A tyrosine on one helix of the target, a DUF2513 domain-containing protein from Photorhabdus, offered a broad aromatic surface to a 91-residue minibinder. Nearby lay several phenylalanines, a glycine-bearing stretch of the same helix and the target's C-terminal loop.

Target sequence: MSTTNIEKFNEIVGIIFGKLYESFPLKIDLLSIEIIGEPLQYSDGTYSDELCTTVEDHRFFLDTVDWLMTNGYLAGTMSSAGCHRAVFIGLG

Starting binder: SRRAALRALYKVLIIMRQGGKDESQISGMIRSTQLYLFKNVFGLSEKQAEELVDEMMEIFDEIKDMDLSDEEKEEIAEEMADIVEEFLEQQ

Co-folded model of the target and the binder:
């Protein structure tokens, strides 16, 4: 295990805010599989086109988004897949 | 526009800097957000991105203890957006 929870949290926050920047002022979906998903590796070493994540990493992503919403940095609607209609809070 | 989006981002980051109590955690989030943006959205090299982030972090350090109005936060965010735009134009 080479990455601390703080490092993982910071990386996810950076991606989330970068995506909100790119879409500004439009609301977007922040889907766990799209942000933290990794290509599935077959036993022969080649990679699938499909993205996957562990239950643990998925839960960590959702907790990170929930933290941002609870602390007033972004708005949206949480689901099992991520945060829908996400947007920066306090921009007007 | 890119300028408007940068202003919005920097206003959120200023709010985050002034509202957070855990300086290490808040500083890390602000740094990571800017590094991601500069490298992955603007296409700057690691060296260029780190150089610009370091300059921007000095501004966050200068304002961390100030009692800023909403208008003042907007003005500072606009100035920070200008700095980023000027840096990008020089590259």
């Amino acid at each position: 295990m080479s990455t601390t929870n703080i490092e993982k949290f910071n990386e996810i926050v950076g991606i989330i805010f970068g995506k909100l920047y790119e879409s500004f002022p439009l609301k977007i979906d922040l889907l766990s599989i799209e942000i933290i998903g990794e290509p599935l590796q077959y036993s022969d070493g080649t990679y699938s086109d499909e993205l996957c994540t562990t239950v643990e990493d998925h839960r960590f992503f959702l907790d990170t988004v929930d933290w941002l919403m609870t602390n007033g940095y972004l708005a949206g609607t949480m689901s099992s897949a991520g945060c829908h209609r996400a947007v920066f809070i306090g921009l007007g | 526009s890119r300028r408007a989006a940068l202003r919005a981002l920097y206003k959120v980051l200023i709010i985050m800097r002034q509202g957070g109590k855990d300086e290490s955690q808040i500083s890390g989030m602000i740094r990571s957000t800017q590094l991601y943006l500069f490298k992955n959205v603007f296409g700057l090299s690691e060296k260029q991105a780190e150089e610009l982030v370091d300059e921007m972090m000095e501004i966050f350090d200068e304002i961390k203890d100030m009692d800023l109005s909403d208008e003042e936060k907007e003005e500072i965010a606009e100035e920070m957006a200008d700095i980023v735009e000027e840096f990008l134009e020089q590259q």

All structures and effects on binding were computed with a model, and none was measured. The binder's first two helices formed the interface, gathering around the target's Tyr21 and Phe17, while binder Met29 reached the target's Phe9, Val13 and Trp67. Each mutant carried replacements in the binder and was compared with the current lead, initially the starting design.

## Ala5 to Lys

Ala5, in the binder's first helix, rested against the target's Tyr21 and Phe24. Its replacement with Lys was predicted to be helpful, and this mutant became the current lead. Lysine kept both contacts and added a hydrogen bond to the backbone of target Glu22. Its hydrocarbon stem probably suited the rings while its amino group reached a polar partner. Elsewhere, binder Lys11 met target Leu91, while binder Val12 and Val41 lost touch with Phe17 and Tyr21, respectively.

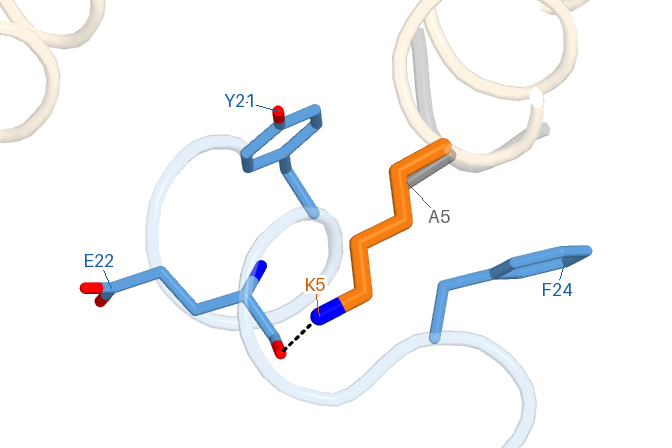
Ala5 to Lys beside Tyr21, Glu22 and Phe24, with the old side chain gray, the new one orange and target residues blue. Here and below, any dashes link polar atoms that lie close in one sampled model; the description keeps to bonds found in a majority of the models.

## Lys11 to Glu and Met16 to Leu

In the first helix, Lys11 touched target Leu91, and Met16 spanned target Phe17 and Tyr73. The double mutant underperformed in silico. Glu11 still met Leu91, but Leu16 retained only Tyr73. A negative charge near the target's C-terminus may have been unfavorable, although the two effects could not be separated.

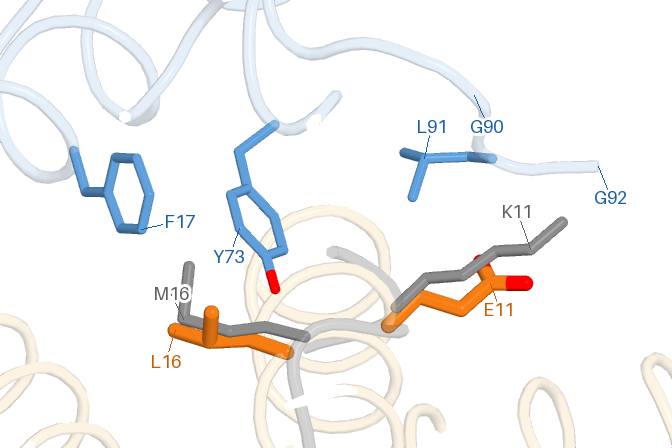
Lys11 to Glu and Met16 to Leu near target Phe17, Tyr73 and Leu91.

## Leu37 to Thr

Leu37 lay against target Tyr21 from the second helix. Threonine here was predicted to be harmful. It still touched the ring, and binder Val41 regained contact with it, but a shorter, partly polar side chain probably covered the aromatic surface less well.

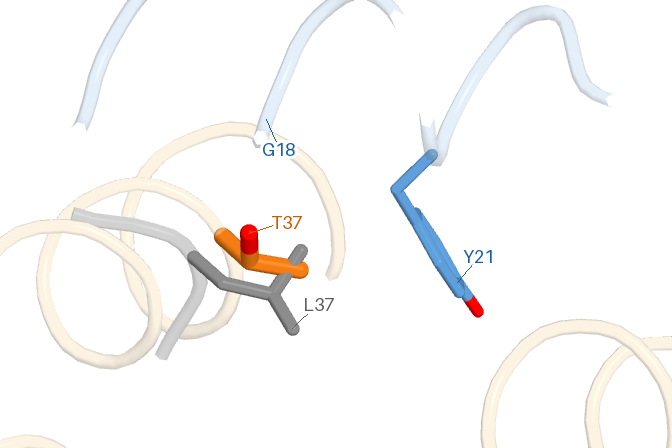
Leu37 to Thr beside target Gly18 and Tyr21.

## Leu13 to Ala and Lys21 to Met

Leu13, in the first helix, leaned on target Phe17, while the binder's loop residue Lys21 had no steady partner on the target. This mutant fell far behind in silico, and the model could not place it reliably. Removing hydrophobic bulk beside Phe17 was the likelier cause, though it was not tested alone.

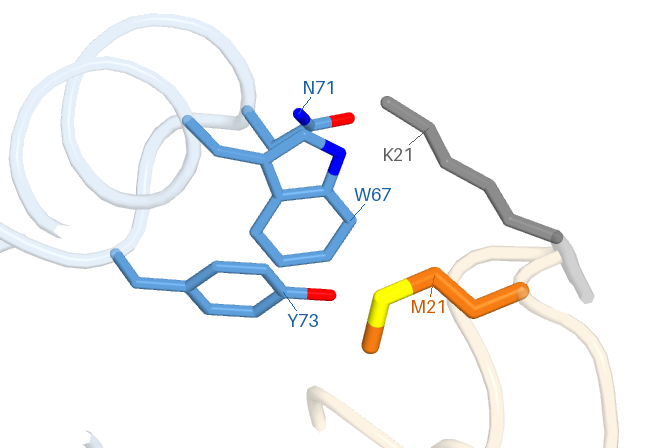
Lys21 to Met, shown with target Trp67, Asn71 and Tyr73.

## Leu37 to Phe

The leucine adjoining target Tyr21 was next exchanged for an aromatic residue. The replacement was predicted to be very harmful, and no dependable binding arrangement emerged. A rigid ring may have crowded the target helix. Together with the threonine result, this suggested a space closely matched to leucine.

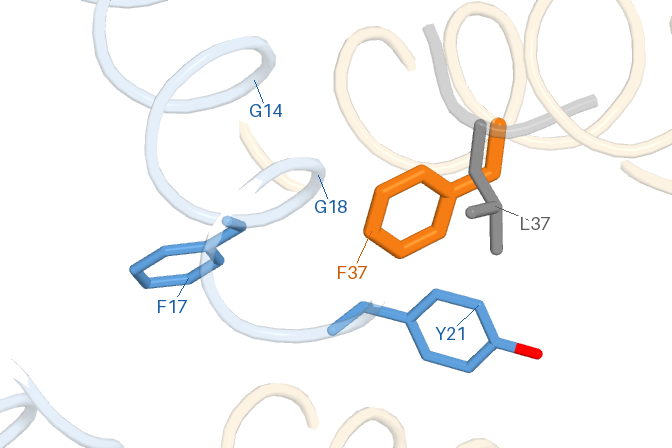
Leu37 to Phe with target Gly14, Phe17, Gly18 and Tyr21.

## Phe42 to Tyr

Phe42, at the end of the second helix, also bordered target Tyr21. With tyrosine in its place, the binder underperformed in silico. The new residue kept the contact and even formed a hydrogen bond to Tyr21. That bond perhaps failed to repay the cost of taking a hydroxyl out of water.

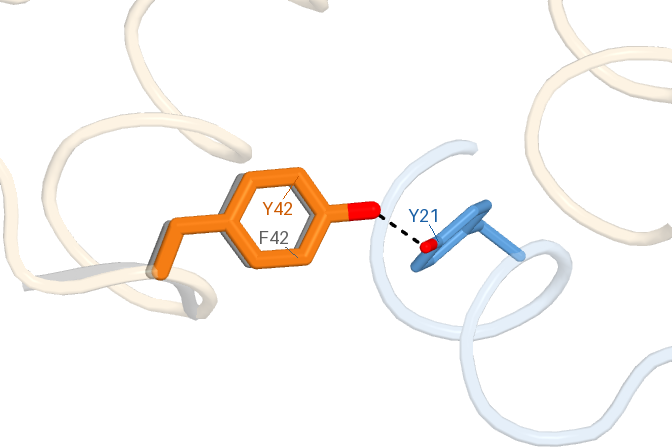
Phe42 to Tyr next to target Tyr21.

## Leu13 to Ala and Lys21 to Pro

Leu13 again gave up its bulk beside target Phe17, while binder Lys21, lacking a stable target contact, became proline. The predicted harm was large, and the complex was left uncertain. Proline could have distorted the loop, but a similar result with methionine there pointed toward the shared Ala13.

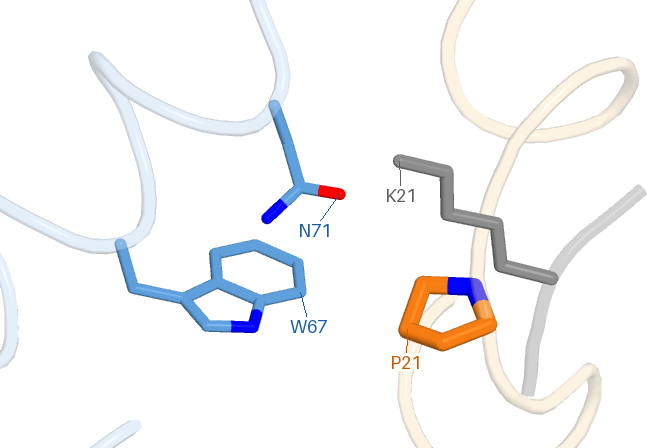
Lys21 to Pro, shown with target Trp67 and Asn71.

## Leu9 to Met

Leu9 met target Tyr21 from the first helix. Methionine was predicted to be harmful, although it reached the same ring. The contacts did not explain the loss; a more flexible chain may simply have been costlier to hold in place.

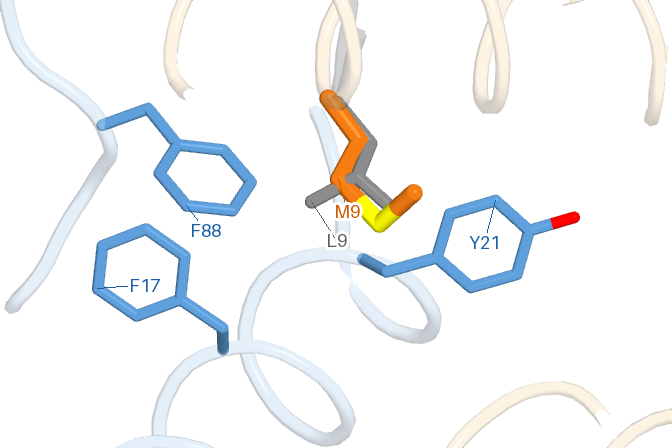
Leu9 to Met among target Phe17, Tyr21 and Phe88.

## Arg2 to Gln and Ala8 to Ser

Early in the first helix, Arg2 only grazed target Tyr21, and Ala8 sat against target Phe24. Together the replacements underperformed in silico. Both contacts persisted much as before. Serine's hydroxyl may have suited the phenyl ring poorly, and serine favors helices less than alanine, but Gln2 could also have contributed.

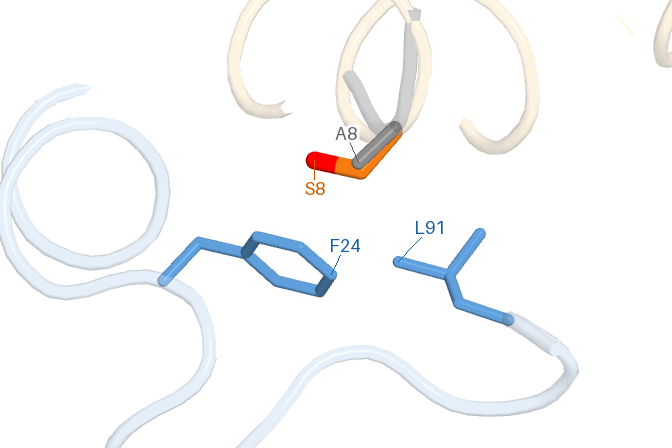
Ala8 to Ser near target Phe24 and Leu91.

## Ile15 to Phe

Binder Ile15, in the first helix, touched Gly90 in the target's C-terminal loop. Phenylalanine was predicted to be harmless but offered no clear gain, so it was not kept. Its ring met target Tyr73 instead of Gly90, apparently trading one modest contact for another.

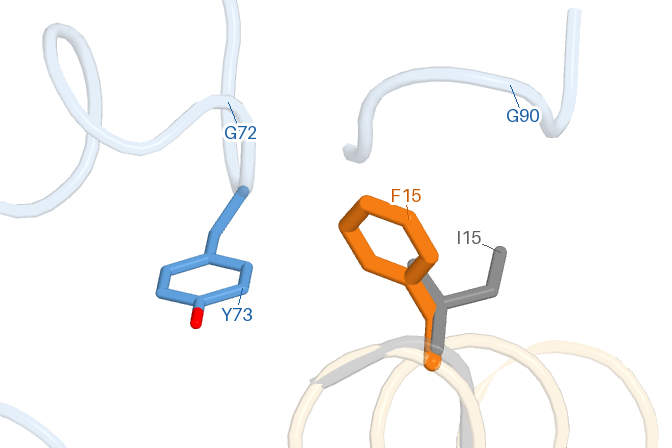
Ile15 to Phe beside target Gly72, Tyr73 and Gly90.

## Thr33 to Arg and Tyr36 to Trp

On the second helix, Thr33 adjoined target Phe17, and Tyr36 lay across the target's Gly14, Ile15 and Gly18. The mutant underperformed badly in silico, with no trustworthy placement on the target. Glycines let a neighboring helix approach closely, so either larger side chain might have forced the helices apart.

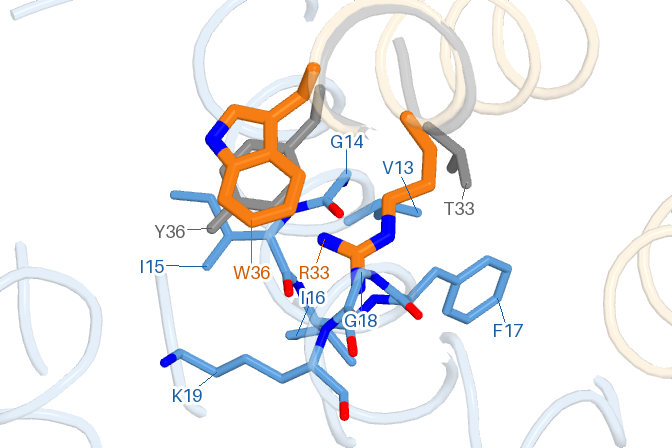
Thr33 to Arg and Tyr36 to Trp laid onto the earlier design's pose, with target Gly14, Ile15, Phe17 and Gly18.

## Gly28 to Ala

Gly28, in the second helix, brushed target Asn10. Adding a methyl group was predicted to be harmful. The contact stayed marginal, but neighboring Met29 lost its backbone hydrogen bond to Asn10. Although alanine usually stabilizes helices, here it may have hindered a close approach.

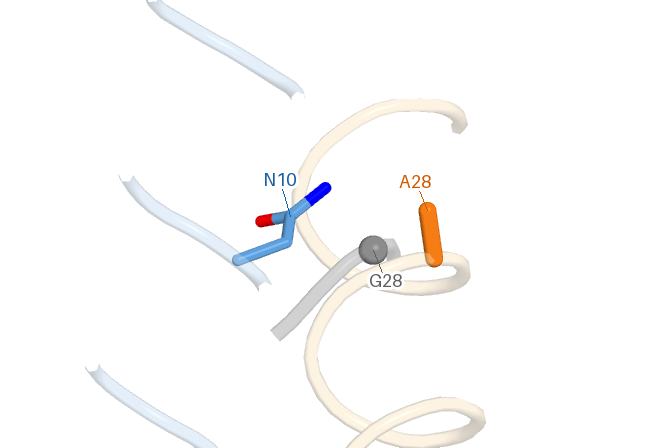
Gly28 to Ala next to target Asn10.

## Arg2 to Met and Met16 to Val

Arg2 skimmed target Tyr21, while Met16 bridged target Phe17 and Tyr73. This pair made essentially no difference in silico and was not adopted. Met2 remained peripheral and Val16 kept only Tyr73, but binder Val12 and Val41 regained Phe17 and Tyr21, respectively, perhaps compensating. Position 16 could evidently give up Phe17 in this setting.

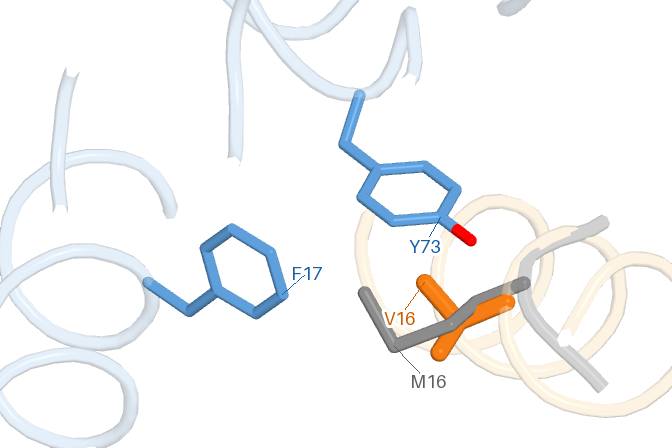
Met16 to Val with target Phe17 and Tyr73.

## Ile15 to Trp and Ser32 to Glu

Binder Ile15 contacted target Gly90, and Ser32, in the second helix, contacted target Asn10. The combination was predicted to be harmful. Trp15 lay against target Gly72 and Tyr73, and Glu32 stayed beside Asn10. Glutamate may have been repelled by nearby target Glu11, though tryptophan's bulk could not be excluded.

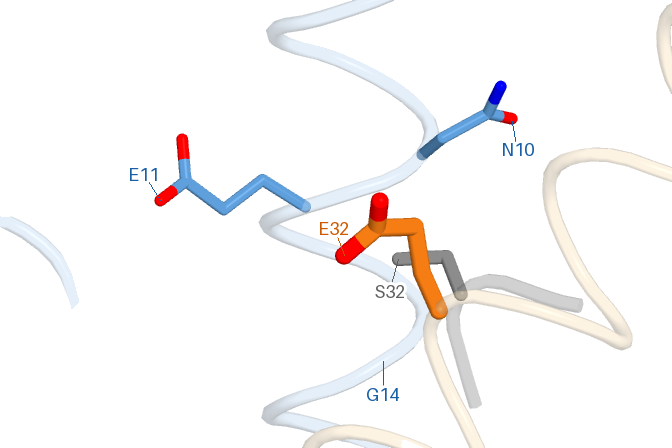
Ser32 to Glu near target Asn10, Glu11 and Gly14.

## Leu6 to Phe and Phe42 to Trp

Leu6 and Phe42 approached target Tyr21 from the first and second helices. Enlarging both produced a steep drop in silico, and the model found no convincing complex. The surroundings of the tyrosine were probably too crowded for one or both new rings.

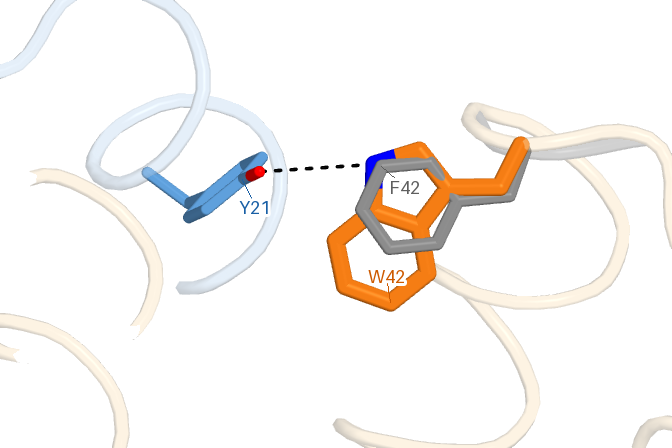
Phe42 to Trp beside target Tyr21.

## Arg2 to Ser and Leu13 to Ser

Arg2 made only glancing contact with target Tyr21, whereas Leu13 rested on target Phe17. The two serines were predicted to be harmful, and the binder's position became uncertain. Every mutant that shrank Leu13 had lost ground, which implicated its hydrophobic contact, though each carried a second replacement.

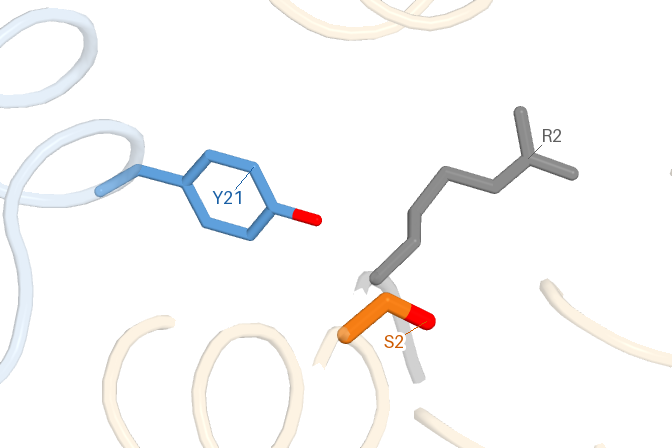
Arg2 to Ser, shown with target Tyr21.

## Ile15 to Arg and Glu46 to Lys

Binder Ile15 lay beside target Gly90, and Glu46, in the third helix, had no lasting target contact. This mutant strongly outperformed the current lead in silico and took its place. Arg15 hydrogen-bonded to the backbone of target Gly72, Ile89 and Gly90 while resting against Tyr73 and Gly90. Binder Lys11 gained a hydrogen bond to the backbone of Leu91, Val12 exchanged Leu91 for Phe17, and Val41 returned to Tyr21.

Arginine's guanidinium group can donate to several carbonyl oxygens at once, which the aromatic replacements could not. It probably drove the gain, although Lys46, still without a steady partner, might have helped through overall charge.

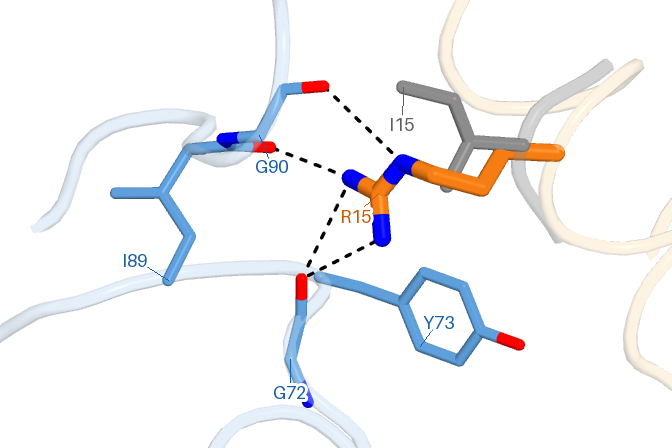
Ile15 to Arg among target Gly72, Tyr73, Ile89 and Gly90.

## Leu6 to Tyr and Val41 to Arg

Leu6 touched target Tyr21, and Val41, in the second helix, touched both Tyr21 and Glu22. The mutant underperformed the current lead in silico. Tyr6 kept its contact, but Arg41 left Tyr21 and scarcely reached Glu22, forming no salt bridge. Lost nonpolar contact or crowding by Tyr6 could have been responsible.

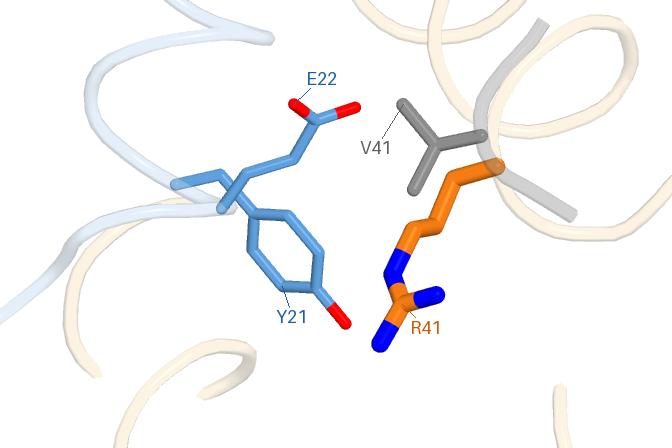
Val41 to Arg near target Tyr21 and Glu22.

## What the target favored

The best design carried Ala5 to Lys, Ile15 to Arg and Glu46 to Lys. It was predicted to bind far better than the starting design, with a confidently modelled interface.

Final binder: SRRAKLRALYKVLIRMRQGGKDESQISGMIRSTQLYLFKNVFGLSKKQAEELVDEMMEIFDEIKDMDLSDEEKEEIAEEMADIVEEFLEQQ

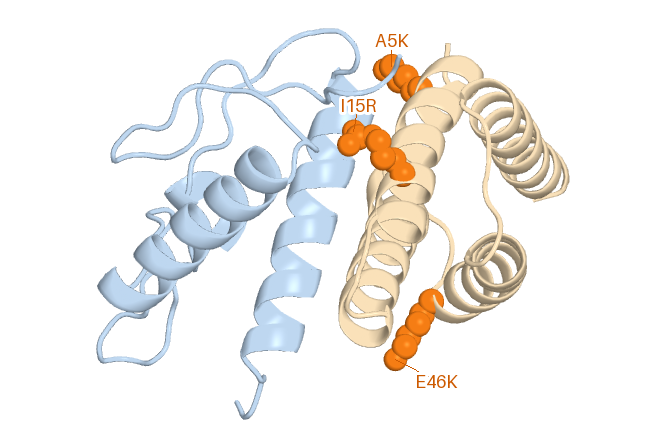
The final complex, with the target pale blue, the binder pale orange and side chains that differ from the start as orange spheres.

The predictions favored a snug hydrophobic center: binder Leu6, Leu9, Leu37, Val41 and Phe42 around target Tyr21, and Val12, Leu13 and Thr33 against target Phe17. Binder Tyr36 covered the target's helical glycines, Ala8 met Phe24, and Met29, never varied, met Phe9, Val13 and Trp67. Glycine was preferred to alanine at binder position 28, while positions 2 and 16 showed some tolerance.

At the edges, the predictions favored long, positively charged side chains able to hydrogen-bond to target backbone: Lys5 at Glu22, Lys11 at Leu91, and Arg15 at Gly72, Ile89 and Gly90. They disfavored larger rings or added polarity in the cluster around Tyr21 and, on the less certain evidence of paired replacements, shrinking Leu13, enlarging Thr33 and Tyr36, or placing glutamate at binder positions 11 and 32.